# Mutating a minibinder against a DUF2470 domain protein

The surface this minibinder covers is mostly one face of a helix, lined with histidines, a methionine, a tryptophan and a glutamate, and bordered by loops. It belongs to a DUF2470 domain-containing protein from flowering plants (Mesangiospermae). All structures and changes in binding here are predicted, not measured.

Target sequence, possibly a single domain: MWVIPSEYSDAEPDPLRNFAESIVEEMNSKHAEDVHRIYSIYVESDFQATDVKMIWVDRLGFDLHVHSGEGTFAARIPFAREVSDEKGVKSSFNMMSHHAWEVEKSYAAPEFEKVELLKKVR

Starting binder, 71 residues: QNIFEEILSNFDSMERDAIYGIMEYFKFFGLNLLALSDEEIIERLEHFLSPERAKKGFEIVKSYKEYLKSQ

Backbone model:
Amino acid sequence: MWVIPSEYSDAEPDPLRNFAESIVEEMNSKHAEDVHRIYSIYVESDFQATDVKMIWVDRLGFDLHVHSGEGTFAARIPFAREVSDEKGVKSSFNMMSHHAWEVEKSYAAPEFEKVELLKKVR
Amino acid sequence: QNIFEEILSNFDSMERDAIYGIMEYFKFFGLNLLALSDEEIIERLEHFLSPERAKKGFEIVKSYKEYLKSQ
Repeated sequence: MWVIPSEYSDAEPDPLRNFAESIVEEMNSKHAEDVHRIYSIYVESDFQATDVKMIWVDRLGFDLHVHSGEGTFAARIPFAREVSDEKGVKSSFNMMSHHAWEVEKSYAAPEFEKVELLKKVR
Repeated sequence: QNIFEEILSNFDSMERDAIYGIMEYFKFFGLNLLALSDEEIIERLEHFLSPERAKKGFEIVKSYKEYLKSQ
């Protein structure tokens, strides 16, 4: 069992911890297409996903699990700016969803840097 | 402005954030919202809203466009 050293406890609790679970559930149930599009646009990947789920969110970004015939992988998508509350998360997600849609449609969208898939998740 | 509040009262908080999301996107990146046609705005709203609700939400975005023109 890995124990996080006590120096990590110096960080304040994430301001979103009380909202993260409900945000994640709403995004996966009502905004699944946007979650999948964010994966498709923001993540460098060699395969198509059969399903993409948001699994967590904090002040700095959100985590995805990407399901495929090759297995399940993780990705971490940063917000463009730190968010401090539930409204900020929703606004940032909606802005990024809109940006991803603009890129998908080949409109003149702002440049962005893709993230890489993290190691395979069981 | 009372019209804005009446229209917004018909949307939940997530829907309202989605309606504001297109405006926030253009503002955040310094893009010209006035260059979009009515149809282009509605199409964008349909990524966040049902087609019927996108038409209603469009009234908010169009009013914002008209406000920007008056500046």

The binder initially meets the target mainly through helices 2 and 4. Each step mutates the current lead, the best design so far, and is compared with it.

## Step 1: F48Q

F48Q loosens the binder's predicted hold on the target. In helix 4, F48 rests against target H98, while the glutamine variant cannot be placed reliably. A polar amide is probably a poor substitute for ring-to-ring packing.

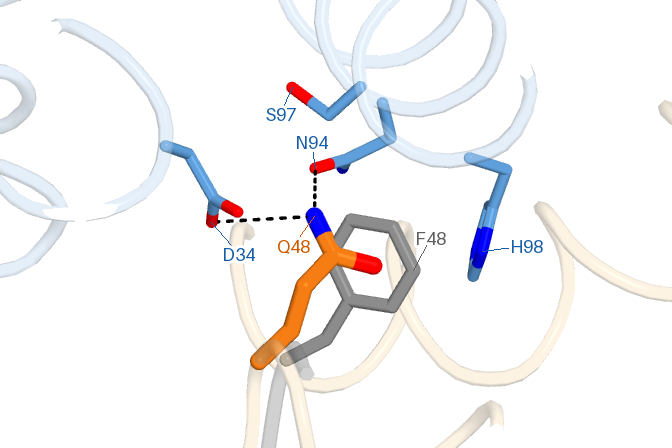
F48Q near target N94 and H98, with the old side chain gray, the new one orange and target residues blue. Each close-up shows one of several predicted models, with close polar atoms joined by dashes; the text counts only contacts that most of the models share.

## Step 2: F26N/H47W

The computed verdict on F26N/H47W is a badly impaired binder. Binder H47 packs against and hydrogen-bonds to target W101, whereas F26 has no consistent target contact. The variant's position is uncertain. Tryptophan may crowd the site, or losing F26 may weaken the binder's fold.

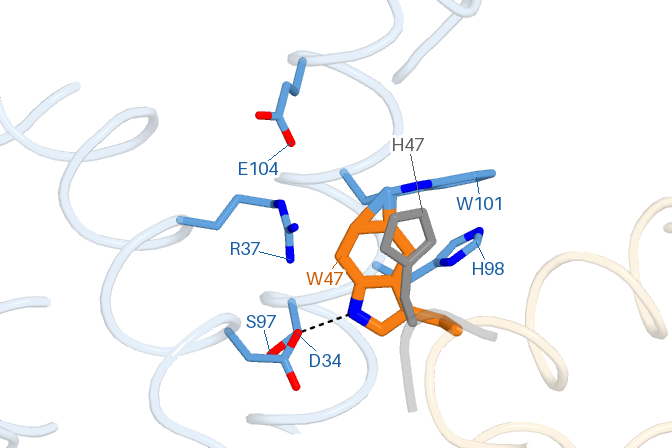
H47W beside target H98, W101 and E104.

## Step 3: M14S/E24Q

Against this target, M14S/E24Q makes for a much worse predicted binder. In helix 2, M14 leans on target H31 and E24 grazes target S91. The pair removes hydrophobic bulk and a negative charge, but with no dependable pose, neither loss can be singled out.

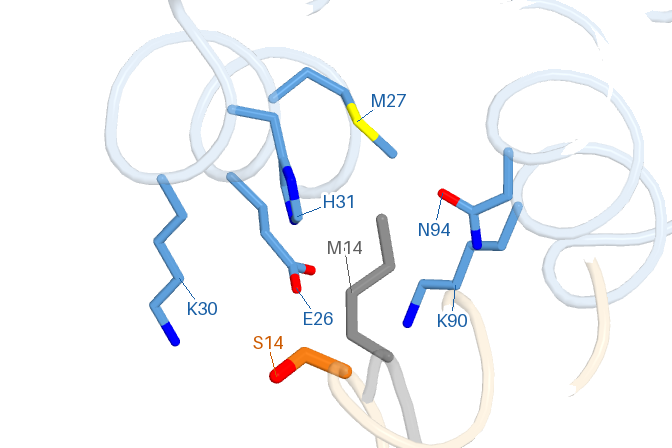
M14S overlaid on the earlier pose, near target M27 and H31.

## Step 4: Y25P

With Y25P in place, predicted binding falls sharply. Binder Y25 nestles among target H98, H99, E102 and P110, and the variant finds no convincing fit. Proline removes the ring and a backbone hydrogen-bond donor, so it probably distorts helix 2 as well.

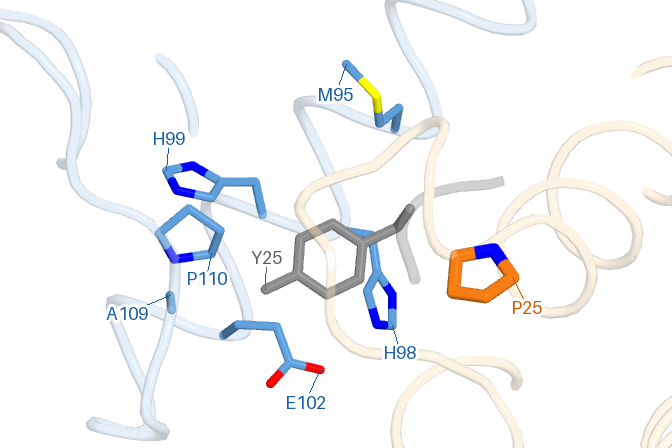
Y25P on the earlier pose, facing target H98, H99, E102 and P110.

## Step 5: R44Y

For R44Y, the model reports severely impaired binding. From helix 4, R44 forms a salt bridge with target E102 and lies against H98, W101 and Y107. Tyrosine offers packing surface but no positive charge, which may be why no clear binding mode emerges.

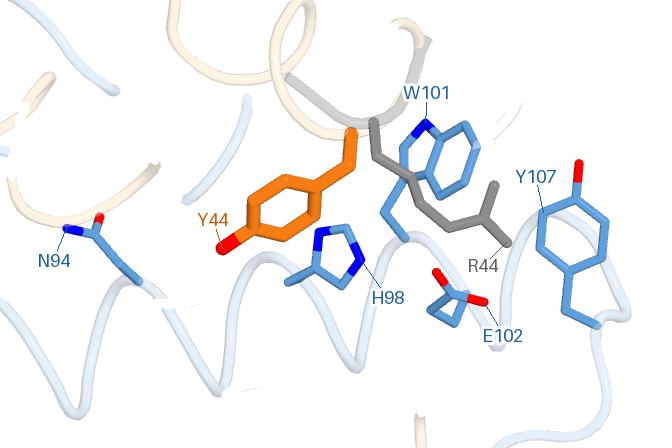
R44Y on the earlier pose, beside target W101, E102 and Y107.

## Step 6: D17E/Y25L

D17E/Y25L pushes predicted binding steeply downward. Binder D17, in helix 2, only brushes target K90 and N94, while Y25 is central to the interface. The variant's placement is unresolved, but leucine plausibly cannot cover the surface that tyrosine does.

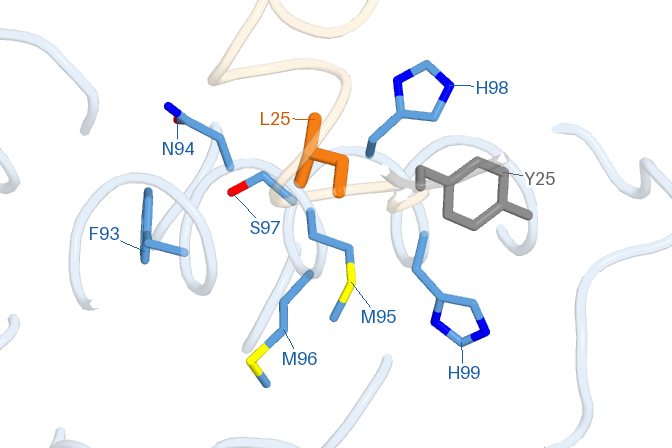
Y25L on the earlier pose, near target M95, H98 and H99.

## Step 7: D17E

D17E alone leaves the modelled grip looser. The longer side chain now packs against target K90, so the contacts do not explain the loss. The drop is smaller than in step 6, suggesting that Y25L adds damage there.

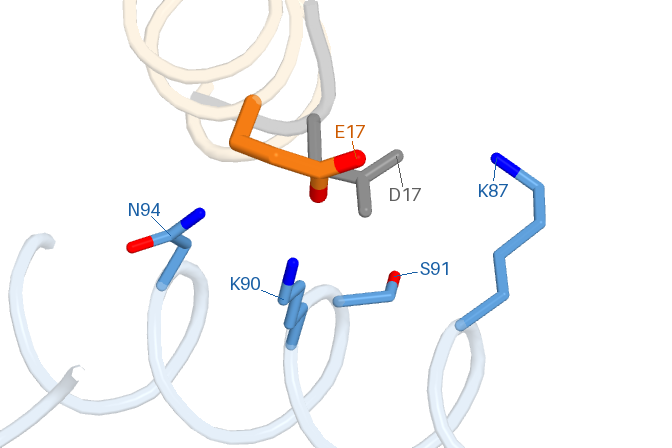
D17E next to target K90 and N94.

## Step 8: F29D

The verdict for F29D is a far weaker predicted binder. From the loop after helix 2, F29 covers target M95, H99 and P110. The aspartate variant has no trustworthy pose, probably because burying a charge on this largely nonpolar patch is costly.

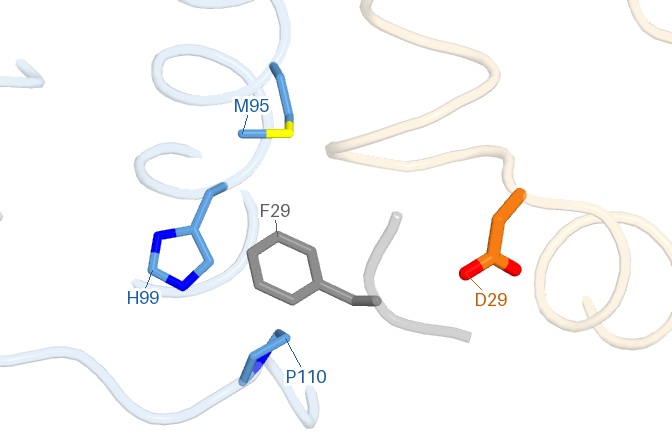
F29D on the earlier pose, by target M95, H99 and P110.

## Step 9: E24M

E24M makes for a worse binder in the prediction. Binder E24 only skims target S91, and methionine's placement is uncertain. The carboxylate may matter more than that light contact suggests.

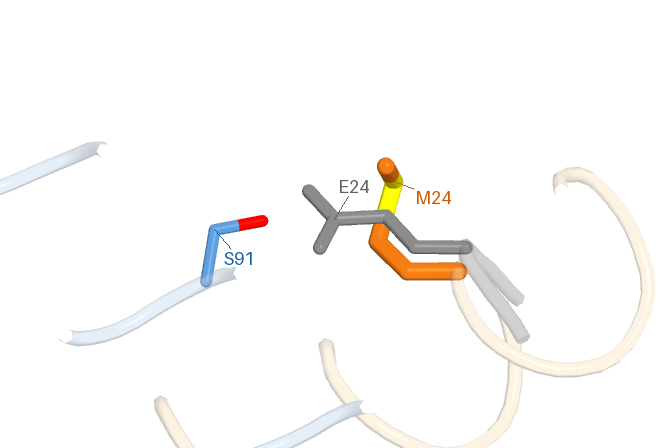
E24M beside target S91.

## Step 10: D17Q/E43K

With D17Q/E43K, computed binding drops a long way. Both positions are peripheral: D17 sits near target K90 and N94, and helix 4's E43 near target W101 and Y107. No reliable complex emerges. The shift toward positive charge could be responsible, but these faint contacts explain little.

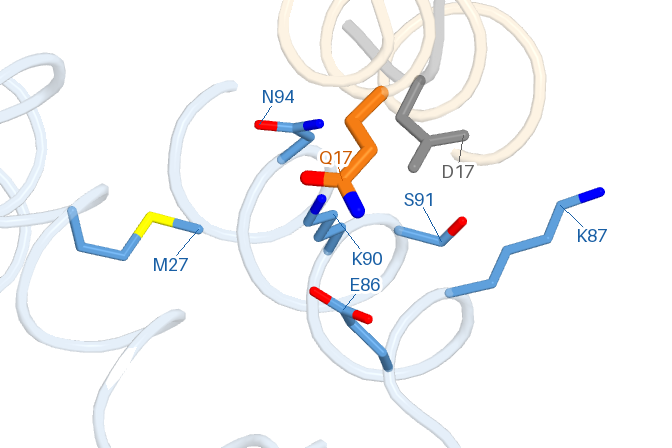
D17Q on the earlier pose, near target K90 and N94.

## Step 11: R44A

The model returns greatly impaired binding for R44A. Alanine is too short and uncharged to reproduce arginine's salt bridge to target E102 or its packing on nearby rings, and the variant is not placed with confidence. The starting design is still the current lead.

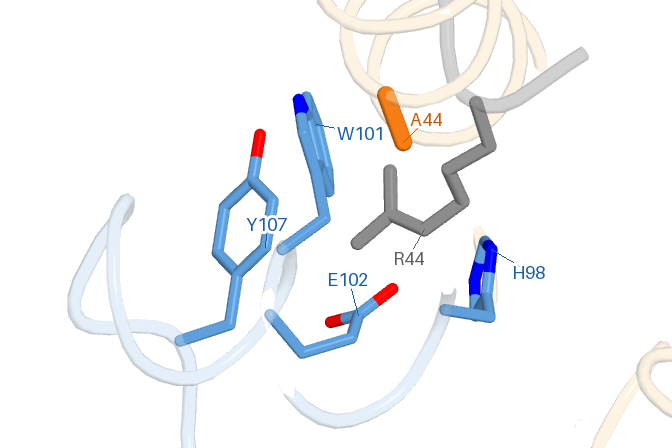
R44A on the earlier pose, opposite target H98, W101, E102 and Y107.

## Step 12: M14F/G30P

M14F/G30P pushes predicted binding strongly upward and becomes the current lead. Neither new residue touches the target consistently, and position 14 gives up its contact with target H31. Elsewhere, binder E24 gains packing on target M95, binder N32 replaces L31 against target P110, and binder H47 loses its hydrogen bond to target W101.

The benefit therefore looks indirect. Proline may stiffen the start of helix 3, where it fits better than in mid-helix, or phenylalanine may improve the binder's internal packing. Neither is tested alone, and both are carried forward.

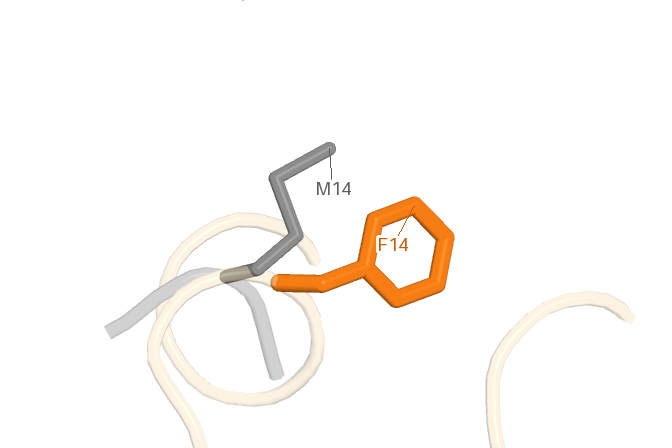
M14F with the old binder laid onto the new pose, and no target residue close enough to draw.

## Step 13: D17N

D17N tightens the predicted hold and joins the current lead. Both aspartate and asparagine merely graze target H31, so the contacts do not account for the gain. Removing a charge at the rim may make it cheaper to displace water there.

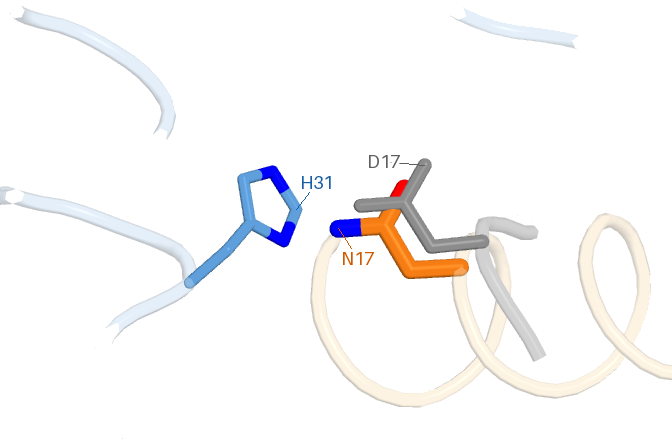
D17N near target H31.

## Step 14: E24Q/Y25L

E24Q/Y25L is judged a much poorer binder by the model. In the current lead, E24 hydrogen-bonds to target S91 and packs against S91, N94 and M95; glutamine keeps only M95. At binder position 25, leucine retains target H99 and P110 and picks up M95, but loses H98 and E102.

Binder R44 also stops packing against target E102. New contacts, binder F29 on target W2 and a hydrogen bond from R44 to the target's A108 backbone, apparently do not compensate for the thinner coverage of the target helix.

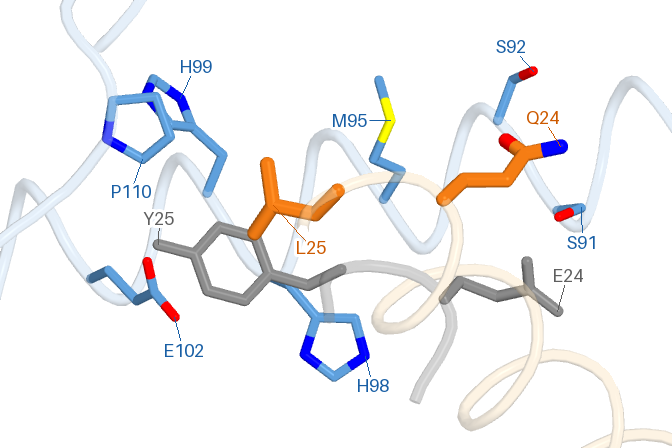
E24Q and Y25L among target S91, M95, H98, E102 and P110.

## Step 15: Y25E/E59S

Y25E/E59S makes for a far worse modelled binder. Helix 5's E59 has no lasting target contact, so suspicion falls on Y25E, which would swap a ring for a negative charge beside target E102. With two mutations and no settled pose, that remains an inference.

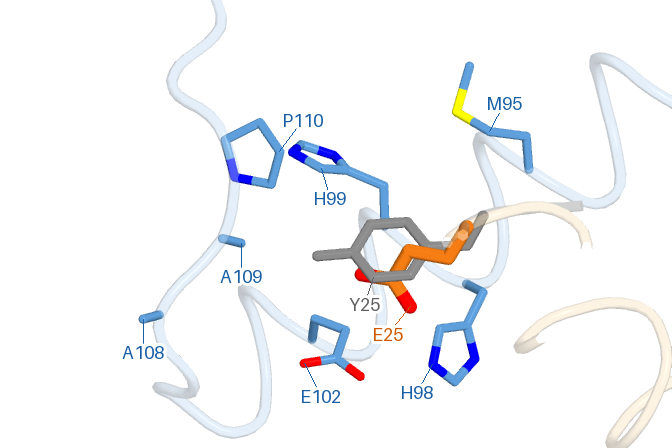
Y25E on the earlier pose, near target H98, H99 and E102.

## Step 16: Y25L/R44H

With Y25L/R44H in place, expected binding plunges. Both original residues touch target E102, and the variant lacks a credible placement. Leucine has less reach than tyrosine, and histidine, short and mostly neutral, is unlikely to preserve arginine's salt bridge.

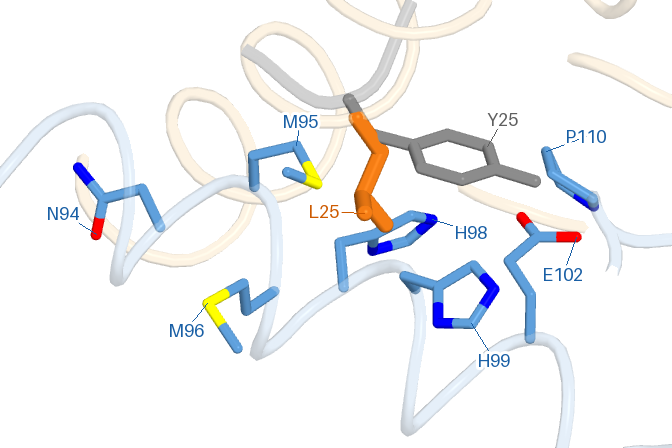
Y25L on the earlier pose, beside target H98, E102 and P110.

## Step 17: Y20H/R44L

The prediction for Y20H/R44L is heavily impaired binding. Binder position 20, in helix 2, loses its faint touch on target N94. Binder L44 packs against target H98 and W101, without arginine's bridge to E102 or contact with Y107.

The whole binder shifts: F26 replaces I22 against target H98, and binder E24 stops packing on target S91 and N94. This suggests that the salt bridge helps keep the helices in register.

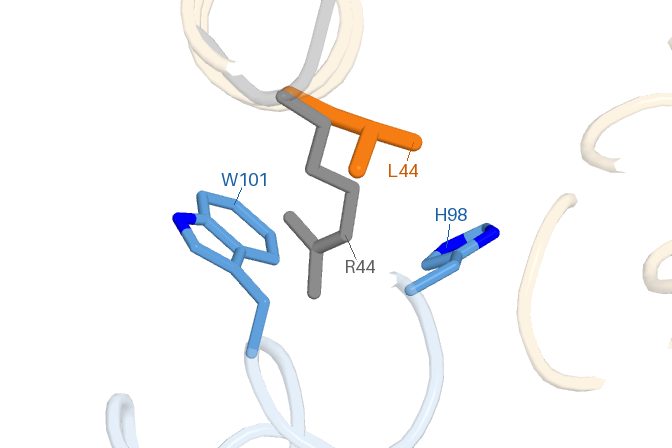
R44L by target H98 and W101, with the old binder laid onto the new pose.

## Step 18: N17Q

Basically, N17Q moves predicted binding nowhere. The longer amide packs against target H31 and hydrogen-bonds to N94, while binder E43 loses its hydrogen bond to target Y107. These changes may cancel out, and the current lead keeps N17.

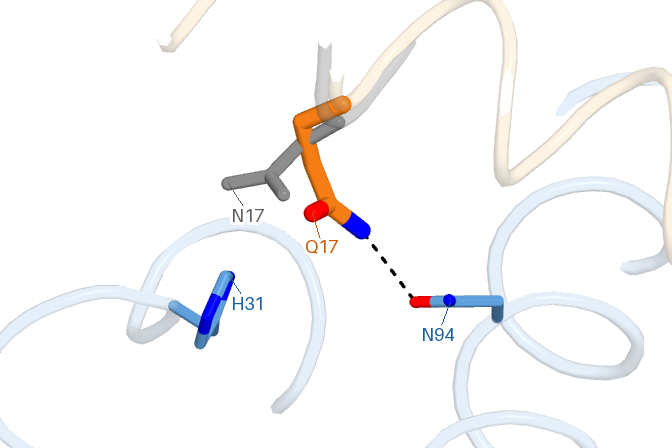
N17Q with target H31 and N94.

## Step 19: E24Y/E43R

E24Y/E43R leaves the computed hold far looser. Binder E24 and E43 hydrogen-bond to target S91 and Y107, respectively. A bulky ring and a reversed charge probably disrupt those pairings, though the variant's geometry is too uncertain to tell.

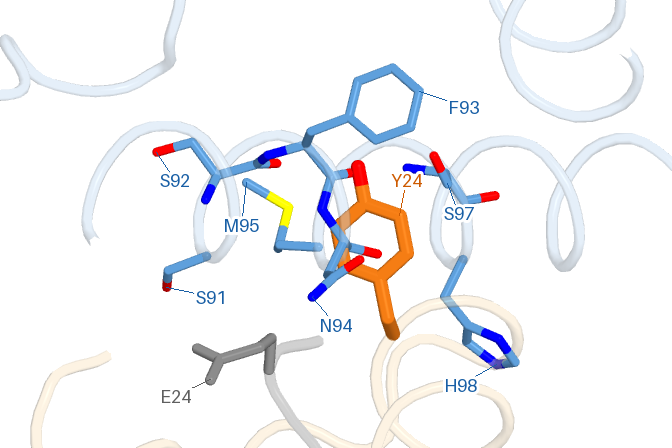
E24Y on the earlier pose, near target S91, N94 and M95.

## The final design

The best design is M14F/D17N/G30P, from step 13, predicted to bind far better than the start and with a confidently modelled interface.

Final sequence: QNIFEEILSNFDSFERNAIYGIMEYFKFFPLNLLALSDEEIIERLEHFLSPERAKKGFEIVKSYKEYLKSQ

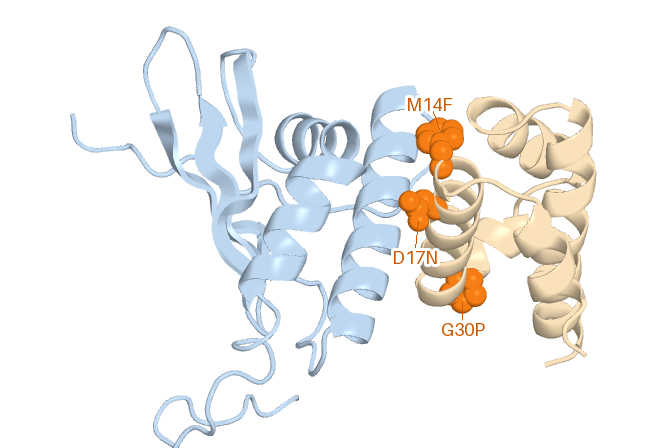
The final complex, with the target pale blue, the binder pale orange and side chains that differ from the start as orange spheres.

## What this target wants

The predictions favor aromatic coverage of the target helix and its neighboring loops. Binder Y25 spans target H98, H99, E102 and P110, binder F29 covers target M95 and P110, and binder F48 meets target H98 and W101. Binder I22 and F28 add nonpolar packing, though neither is varied here.

They also favor specific polar partners: arginine at binder position 44 for target E102, and glutamate at 24 for target S91. Binder E43 and H47 hydrogen-bond to target Y107, but are only tested in paired mutations. At the rim, position 17 does best with a neutral amide, and F14 with P30 appears to help indirectly.

The changes to avoid, on these predictions, are trading the interface's aromatic rings for polar or charged groups, putting proline at position 25, and replacing R44. An extra contact alone is no reason to expect tighter binding.